Mutating an antibody Fv against a putative Fis-like DNA-binding protein

The target was a putative Fis-like DNA-binding protein from Betaproteobacteria.

Target sequence: MMKQYFKDLDGEKPCDIYDMVVNCVEKPLLEVVMFHAQGNQTRAAELLGINRNTLRKKLQEHGIE

Starting Fv, numbered sequentially along each chain: VH: EVQLVQSGAEVKKPGASVKVSCKASGYISGLDILHWVRQAPGQGLEWIGGILLGTSFSVYRRKFQGRVTMTADTSTSTVYMELSSLRSEDTAVYYCARLKSDDSETVWGQGTLVTVSS VL: DVQVTQSPSSLSASVGDRVTITCRSSQSIKSVNLGNLLSWYLHKPGKAPQLLIYEASNRASGVPDRFSGSGSGTDFTLTISSLQPEDFATYYCMQTFRSSYTFGQGTKVEIK

The predicted pose of the binder on its target:
Amino acid sequence: MMKQYFKDLDGEKPCDIYDMVVNCVEKPLLEVVMFHAQGNQTRAAELLGINRNTLRKKLQEHGIE
Amino acid sequence: EVQLVQSGAEVKKPGASVKVSCKASGYISGLDILHWVRQAPGQGLEWIGGILLGTSFSVYRRKFQGRVTMTADTSTSTVYMELSSLRSEDTAVYYCARLKSDDSETVWGQGTLVTVSS
Amino acid sequence: DVQVTQSPSSLSASVGDRVTITCRSSQSIKSVNLGNLLSWYLHKPGKAPQLLIYEASNRASGVPDRFSGSGSGTDFTLTISSLQPEDFATYYCMQTFRSSYTFGQGTKVEIK
Repeated sequence: MMKQYFKDLDGEKPCDIYDMVVNCVEKPLLEVVMFHAQGNQTRAAELLGINRNTLRKKLQEHGIE
Repeated sequence: EVQLVQSGAEVKKPGASVKVSCKASGYISGLDILHWVRQAPGQGLEWIGGILLGTSFSVYRRKFQGRVTMTADTSTSTVYMELSSLRSEDTAVYYCARLKSDDSETVWGQGTLVTVSS
Repeated sequence: DVQVTQSPSSLSASVGDRVTITCRSSQSIKSVNLGNLLSWYLHKPGKAPQLLIYEASNRASGVPDRFSGSGSGTDFTLTISSLQPEDFATYYCMQTFRSSYTFGQGTKVEIK
């Protein structure tokens, strides 16, 4: 299975696998954290350990904002 | 500023469902959370649940899980709360609210009386 | 769910009195990143609830200095240093720990 997967990726960068997994879990994470932070982006960014501009970009990428 | 305007009073029979609307006017974003809180006659305030407007992600109080559904229509800035399998103890004034940590951002709707009687 | 219990359920007081209301949670509601997730509300019949105190001790905008909050973890107190005629109302604590919102049962403050 892994050998066949990497053969199918020949000519593509394997870093796409990491991004696919992160994006699948990132939206539910953002929803839970935004709810916990009561809609406050500054508090949500503090909970996530990222800056507010990075959080805003992620919210937009996931269609939350 | 932001105002929350709710639909009118409802009278329902036991076993029916009720759907209350809450329309936001003024600036409101998909990052805001609208909550529903009720007060039965002679009782205190009771939180029902909340909804994240941008995705309709919702959290419900365990007591209401399975009987309540919250939805949002972002095109009309309106949130709905539907409560099913109504009982007489569901008679209450239902409020929608944006519950924030400082007063300048905390807003409550005017309340909607739902009466459940035979 | 985290439960919060207020004491007393009601009290009678005169204008100028110092009033103390307590709220106890069934578990600690102190968040490492967000502080003590406890708010106090004032509610009068026919009006929407009004936020008085957030994060246990911070007065909301426009709330008079006579209102103060204190406490941490499980035990919280709202104090009205000198009761005014407009303060006769029902007071609620509310916790928001772990995205679960729970109100206390309320404390009715009545004129003696």

All structures and outcomes here were predicted rather than measured, so real binding may differ.

In round 1, VH L31G and VH I33Y, placed together in the starting design, shifted predicted binding unfavorably. In CDR-H1, L31 had rested against target M34, Q41, L59, I64 and E65, and I33 against target F35 and Q38. The variant could not be placed reliably. Glycine removes a well-used side chain and tyrosine may have been too bulky, so either could have been responsible. The starting Fv remained the working design.

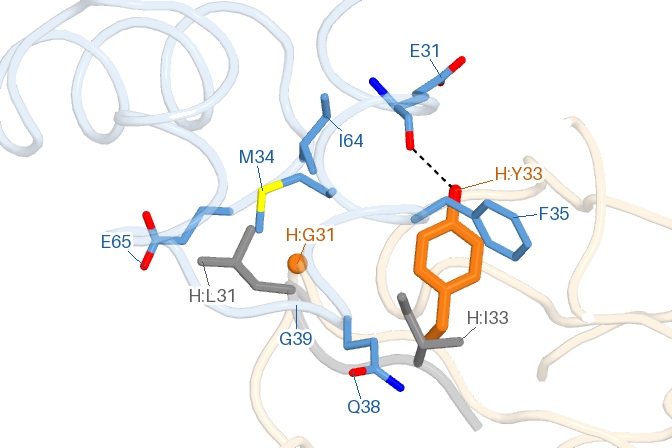
VH L31G and I33Y near target M34, F35, Q38 and I64, with old side chains gray, new ones orange and target residues blue. The close-ups each come from a single predicted structure, whose polar contacts are dashed; the text goes by what most predictions agree on, which may be fewer bonds.

In round 2, VH L52V rendered the binder less potent in the prediction and was dropped. This CDR-H2 leucine had lain against target E31, and the valine variant gave no dependable pose. Valine is also hydrophobic, but it is shorter and branches closer to the backbone, so leucine's reach or shape probably mattered.

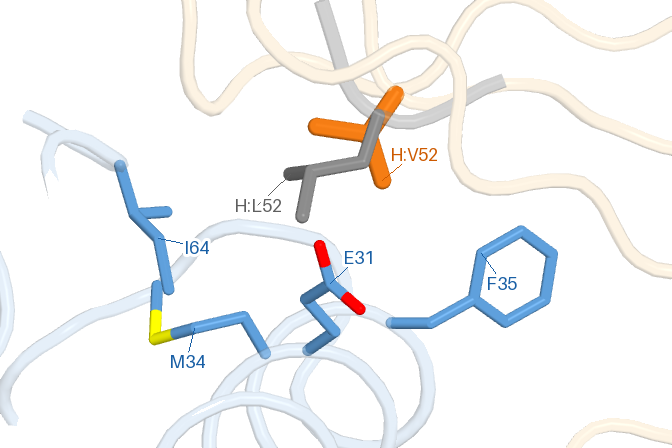
VH L52V beside target E31, M34, F35 and I64.

Round 3 made two mutations in CDR-H2, VH G50Y and VH L52I, and the computed outcome was a steep decline. G50 had only grazed target F35, while L52 had met target E31. The new contacts were uncertain. A tyrosine may not have fitted where glycine sat, and isoleucine shares valine's early branching, but the effects could not be separated. Neither was kept.

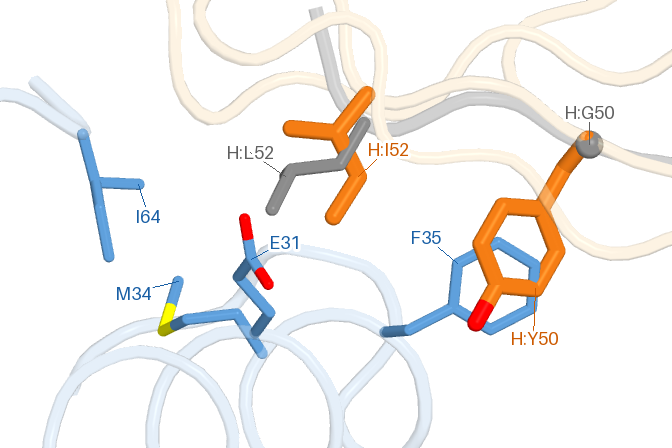
VH G50Y and L52I, laid onto the earlier design's pose, with target E31, M34, F35 and I64.

The round 4 variant, VH G54Y with VL L34I, was modelled as a compromised binder and set aside. G54 in CDR-H2 had brushed target G63 and I64, and L34 in CDR-L1 had leaned on target R43 and L47. With no trustworthy pose, crowding by tyrosine and poorer packing by isoleucine both remained possible.

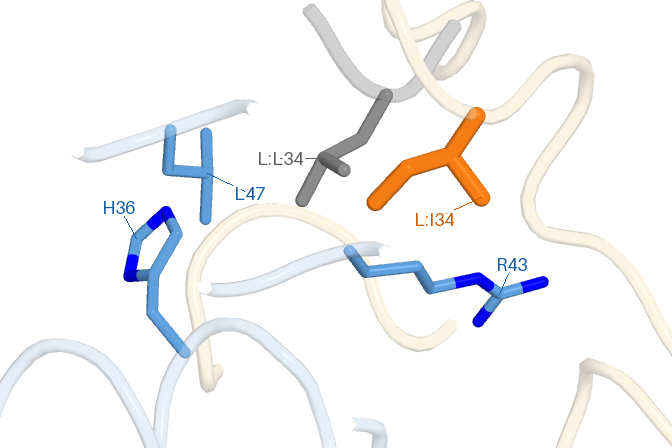
VL L34I with target H36, R43 and L47.

In round 5, putting VH L31F and VH L52E into the working design moved predicted binding unfavorably, and both were discarded. The complex was too uncertain to show new contacts. A rigid ring may have suited the patch around target M34, L59 and I64 less well than leucine, while glutamate would have brought a negative charge close to target E31.

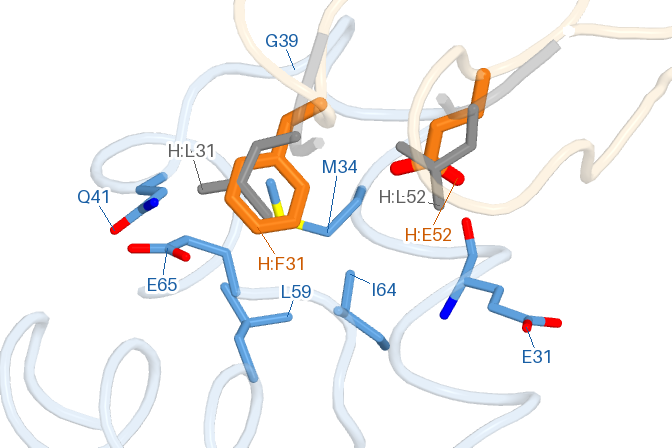
VH L31F and L52E among target E31, M34, Q41, L59 and I64.

In round 6, VH T55E made the binder far less potent by prediction and was rejected. This CDR-H2 threonine had hydrogen-bonded to target E31 and nestled against both it and target I64. No reliable pose emerged, but the likely problem was replacing a hydrogen-bond donor with a carboxylate that repels its former partner.

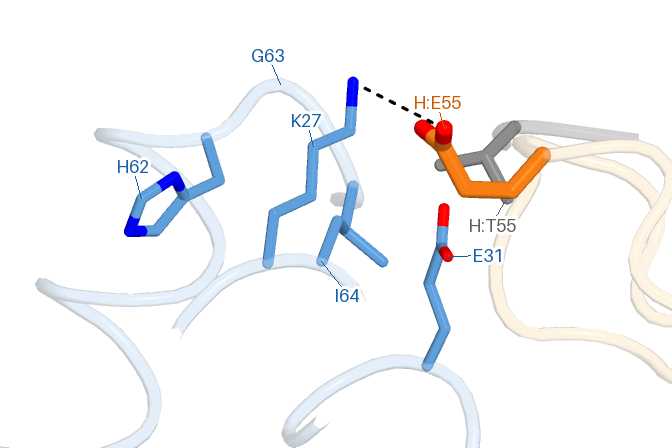
VH T55E near target K27, E31 and I64.

Round 7 introduced VL V32S, with essentially no change in computed binding. Neither valine nor serine held a steady target contact from this CDR-L1 position, which probably explains the indifference. The working design kept valine.

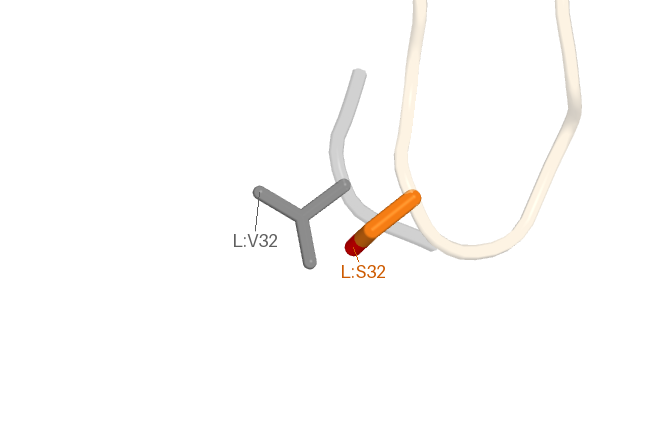
VL V32S, with no target residue close enough to draw.

In round 8, the variant with VH D102G and VL N33I behaved as an improved binder in the prediction and became the working design. In CDR-L1, asparagine had only skimmed target E46 and L47, whereas isoleucine packed against both. In CDR-H3, aspartate had lacked a steady contact, and glycine lightly touched target N40. Next door, VH S101 gained packing on target Q38 and a hydrogen bond to its backbone, and VL L34 reached target A37. Better hydrophobic coverage, a loop freed to settle closer, or both could explain the gain.

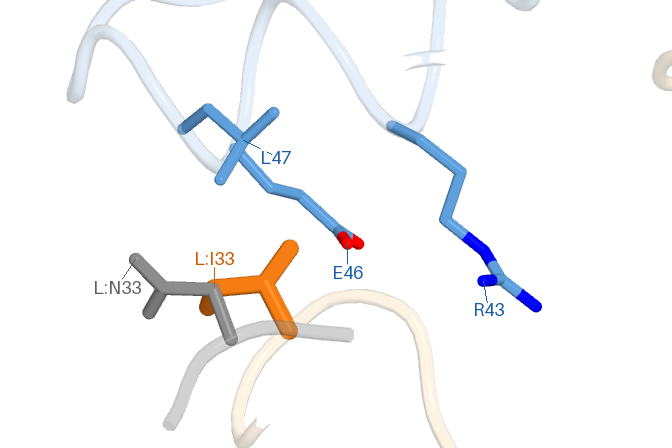
VL N33I alongside target R43, E46 and L47.

In round 9, VH L52K shifted the working design's expected binding very unfavorably, so leucine stayed. Its contact with target E31 might have suggested a salt bridge for lysine, yet the variant had no convincing pose. Together with the earlier substitutions here, this suggested that the position needed leucine's nonpolar shape more than a complementary charge.

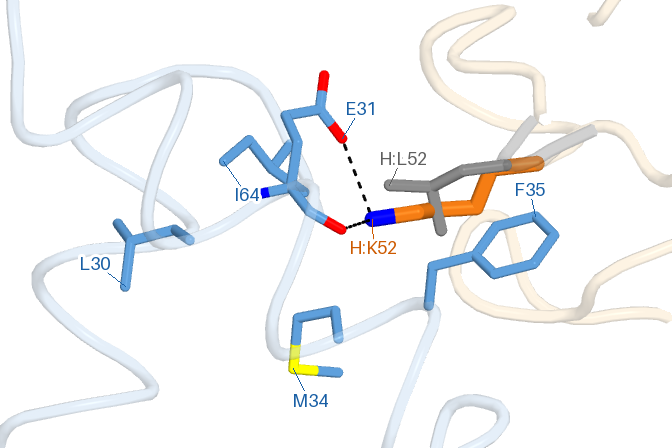
VH L52K near target L30, E31, M34 and F35.

In round 10, VH T55L and VL G35Q left the binder much less potent in the model, and neither was carried forward. T55 had contacted target K27, E31 and I64, and G35 in CDR-L1 had just reached target R43. The new arrangement was unresolved. Leucine cannot supply threonine's hydrogen bond to target E31, a loss consistent with round 6, although glutamine may also have crowded its loop.

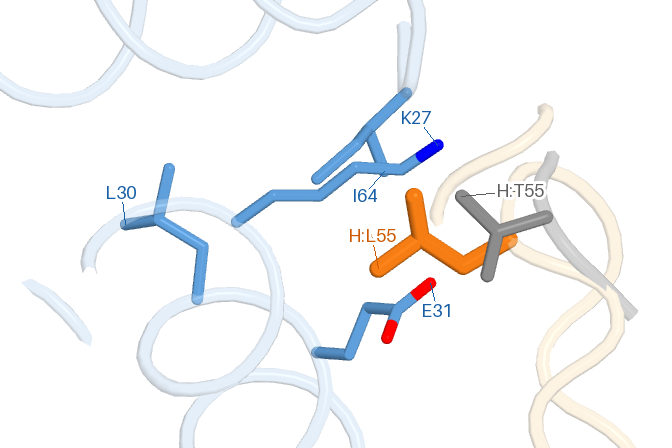
VH T55L, laid onto the earlier design's pose, with target K27, L30, E31 and I64.

Round 11 brought in VL E55Q, and the predicted outcome was a large decline. This CDR-L2 glutamate had formed a salt bridge with target R43, and the variant could not be positioned with confidence. Glutamine has nearly the same size but no charge, which pointed to the charge as the important feature. Glutamate was retained.

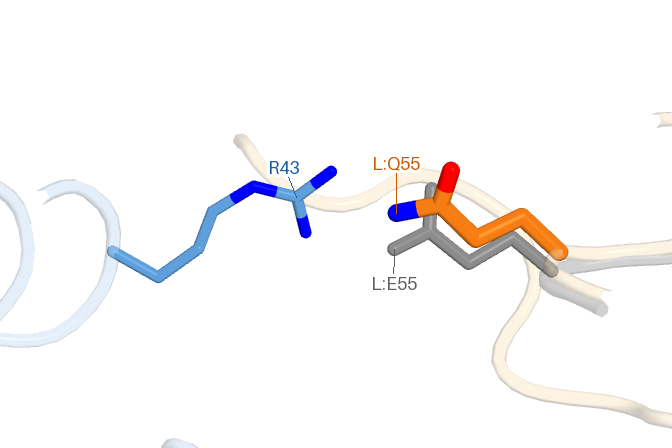
VL E55Q, laid onto the earlier design's pose, with target R43.

The round 12 variant, VH I33V, was modelled as a better binder and became the working design. Valine kept isoleucine's contacts with target F35 and Q38. Nearby, VH H35 gained packing on target F35 and a hydrogen bond to target Q38, and VH L52 reached target M34. In exchange, VH T55 lost target K27, and VL L34 lost target H36 and A37. Trimming one carbon may have let the target sit closer to VH.

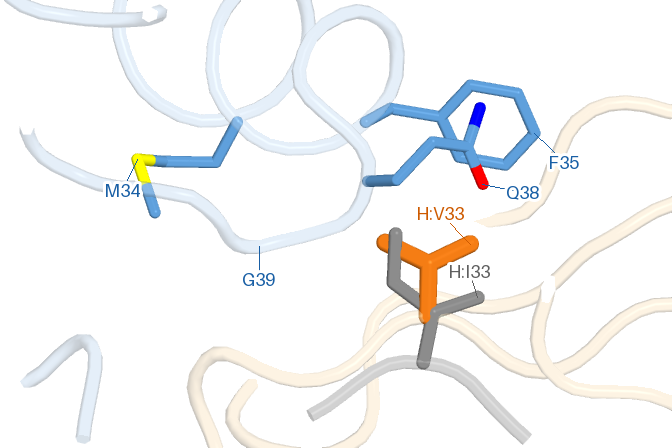
VH I33V with target M34, F35, Q38 and G39.

In round 13, VL Y101H left predicted binding about where it was and was not adopted. Both side chains hydrogen-bonded to target Q38 from CDR-L3, so histidine apparently did the same job. An added contact between VL S99 and target F35 brought no clear benefit.

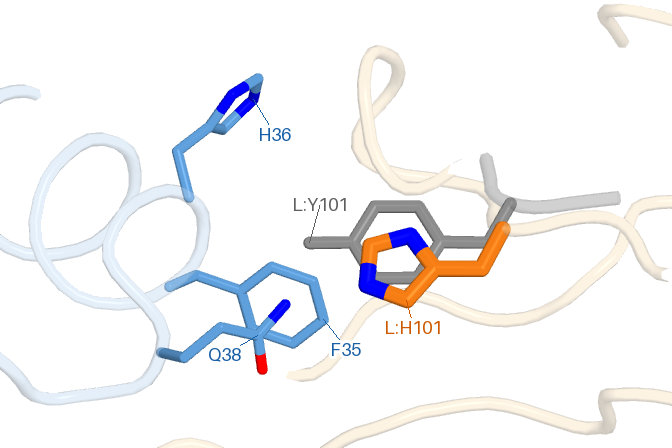
VL Y101H near target F35, H36 and Q38.

In round 14, VL F97L rendered the binder neither more nor less potent by prediction. Either residue at this CDR-L3 position only grazed target H36, so the ring seemed to contribute little. Phenylalanine stayed.

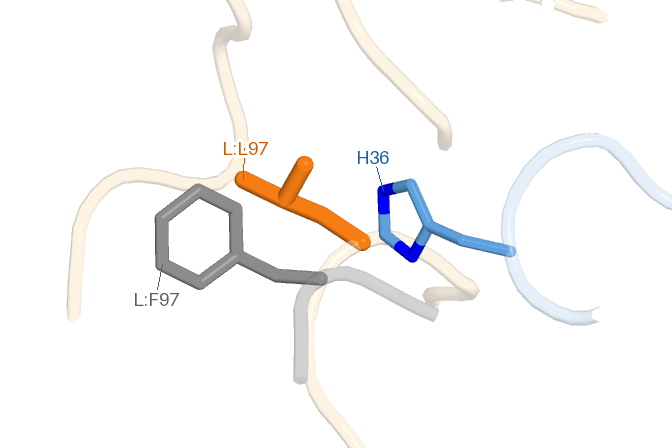
VL F97L beside target H36.

Round 15 introduced VH K100P, and the computed outcome was an improvement that passed into the working design. Both lysine and proline made only marginal contact with target Q38, so the contacts did not explain it. Proline may have stiffened CDR-H3 in a useful shape.

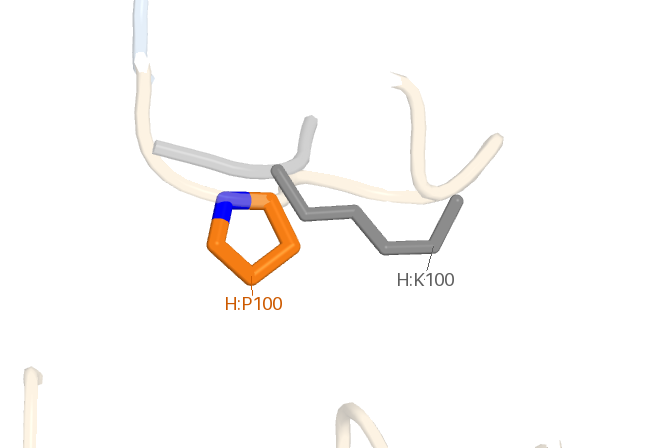
VH K100P, with no target residue near enough to draw.

In round 16, variant VH G102W was predicted to be a badly compromised binder and was dropped. Glycine had by then been brushing target R43. Tryptophan packed against target N40 and R43, and VL S99 gained a backbone hydrogen bond to target H36. However, VH S101 lost its hydrogen bond to the backbone of target A37 and its packing on target Q38, and VH H35 came away from target F35. The large ring seemed to gain its contacts at the expense of more valuable ones.

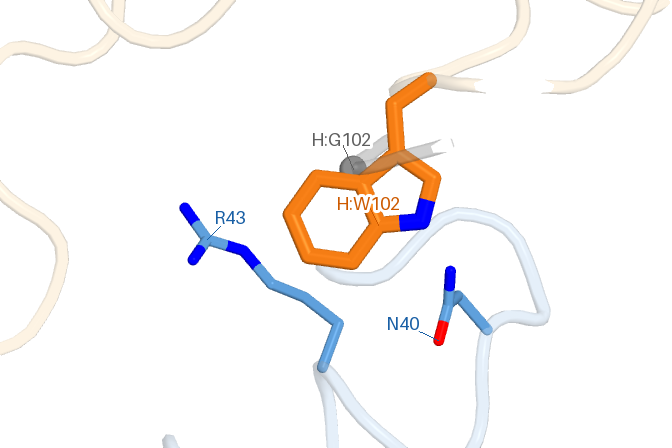
VH G102W with target N40 and R43.

In round 17, VL I33Y and VL L34E shifted modelled binding very unfavorably, and neither was kept. Isoleucine had covered target E46 and L47, while tyrosine scarcely reached the latter. Leucine had packed against target R43 and L47, with a backbone hydrogen bond to the arginine. Glutamate traded those arginine contacts for a salt bridge, stayed against target L47, and added packing and a hydrogen bond with target H36. VH H35 and VL S99 also gained contacts, but VH S101 lost its backbone hydrogen bond to target N40. The new polar interactions apparently could not replace close aliphatic packing, though neither mutation was tested alone.

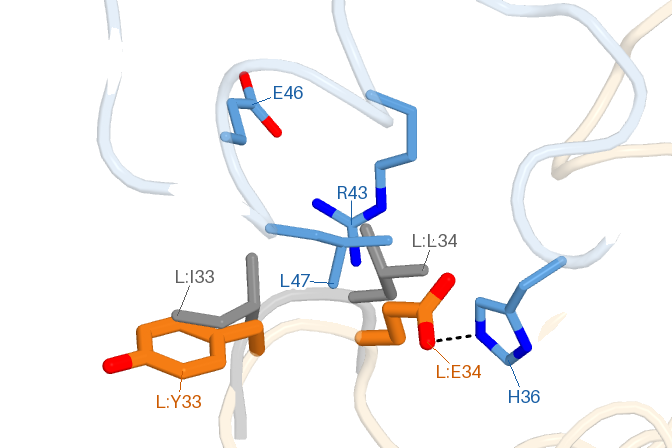
VL I33Y and L34E among target H36, R43, E46 and L47.

The best design overall carried VH I33V, K100P and D102G with VL N33I. It was predicted to bind far better than the starting Fv, with moderate confidence in its interface.

Final sequence: VH: EVQLVQSGAEVKKPGASVKVSCKASGYISGLDVLHWVRQAPGQGLEWIGGILLGTSFSVYRRKFQGRVTMTADTSTSTVYMELSSLRSEDTAVYYCARLPSGDSETVWGQGTLVTVSS VL: DVQVTQSPSSLSASVGDRVTITCRSSQSIKSVILGNLLSWYLHKPGKAPQLLIYEASNRASGVPDRFSGSGSGTDFTLTISSLQPEDFATYYCMQTFRSSYTFGQGTKVEIK

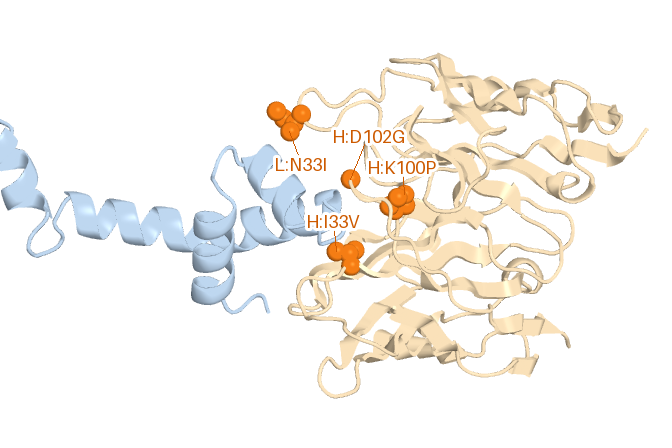
The whole final complex, with the target pale blue, the binder pale orange and side chains that differ from the start as orange spheres.

The predictions favored modestly sized aliphatic side chains against the target's helices: VH L31 on target M34, L59 and the adjoining I64, VH V33 on target F35, VH L52 on target E31 and M34, and VL I33 and L34 around target L47. VH F57 and V59 also covered target F35 but were never varied.

Among polar contacts, they favored the VH T55 hydroxyl at target E31 and a negative charge at VL E55 opposite target R43. Target Q38 took hydrogen bonds from VH H35 and from VL position 101, where tyrosine and histidine served about equally. In CDR-H3, they preferred proline and glycine flanking VH S101, which held target A37, Q38 and N40.

The predictions argued against charge or early branching at VH 52, losing the hydroxyl at VH 55, neutralizing VL E55, and a bulky ring at VH 102. Every variant that put an aromatic ring at a previously nonaromatic position fared worse, although most carried a second mutation. Extra contacts were a poor bargain when they displaced the packing and hydrogen bonds already in place.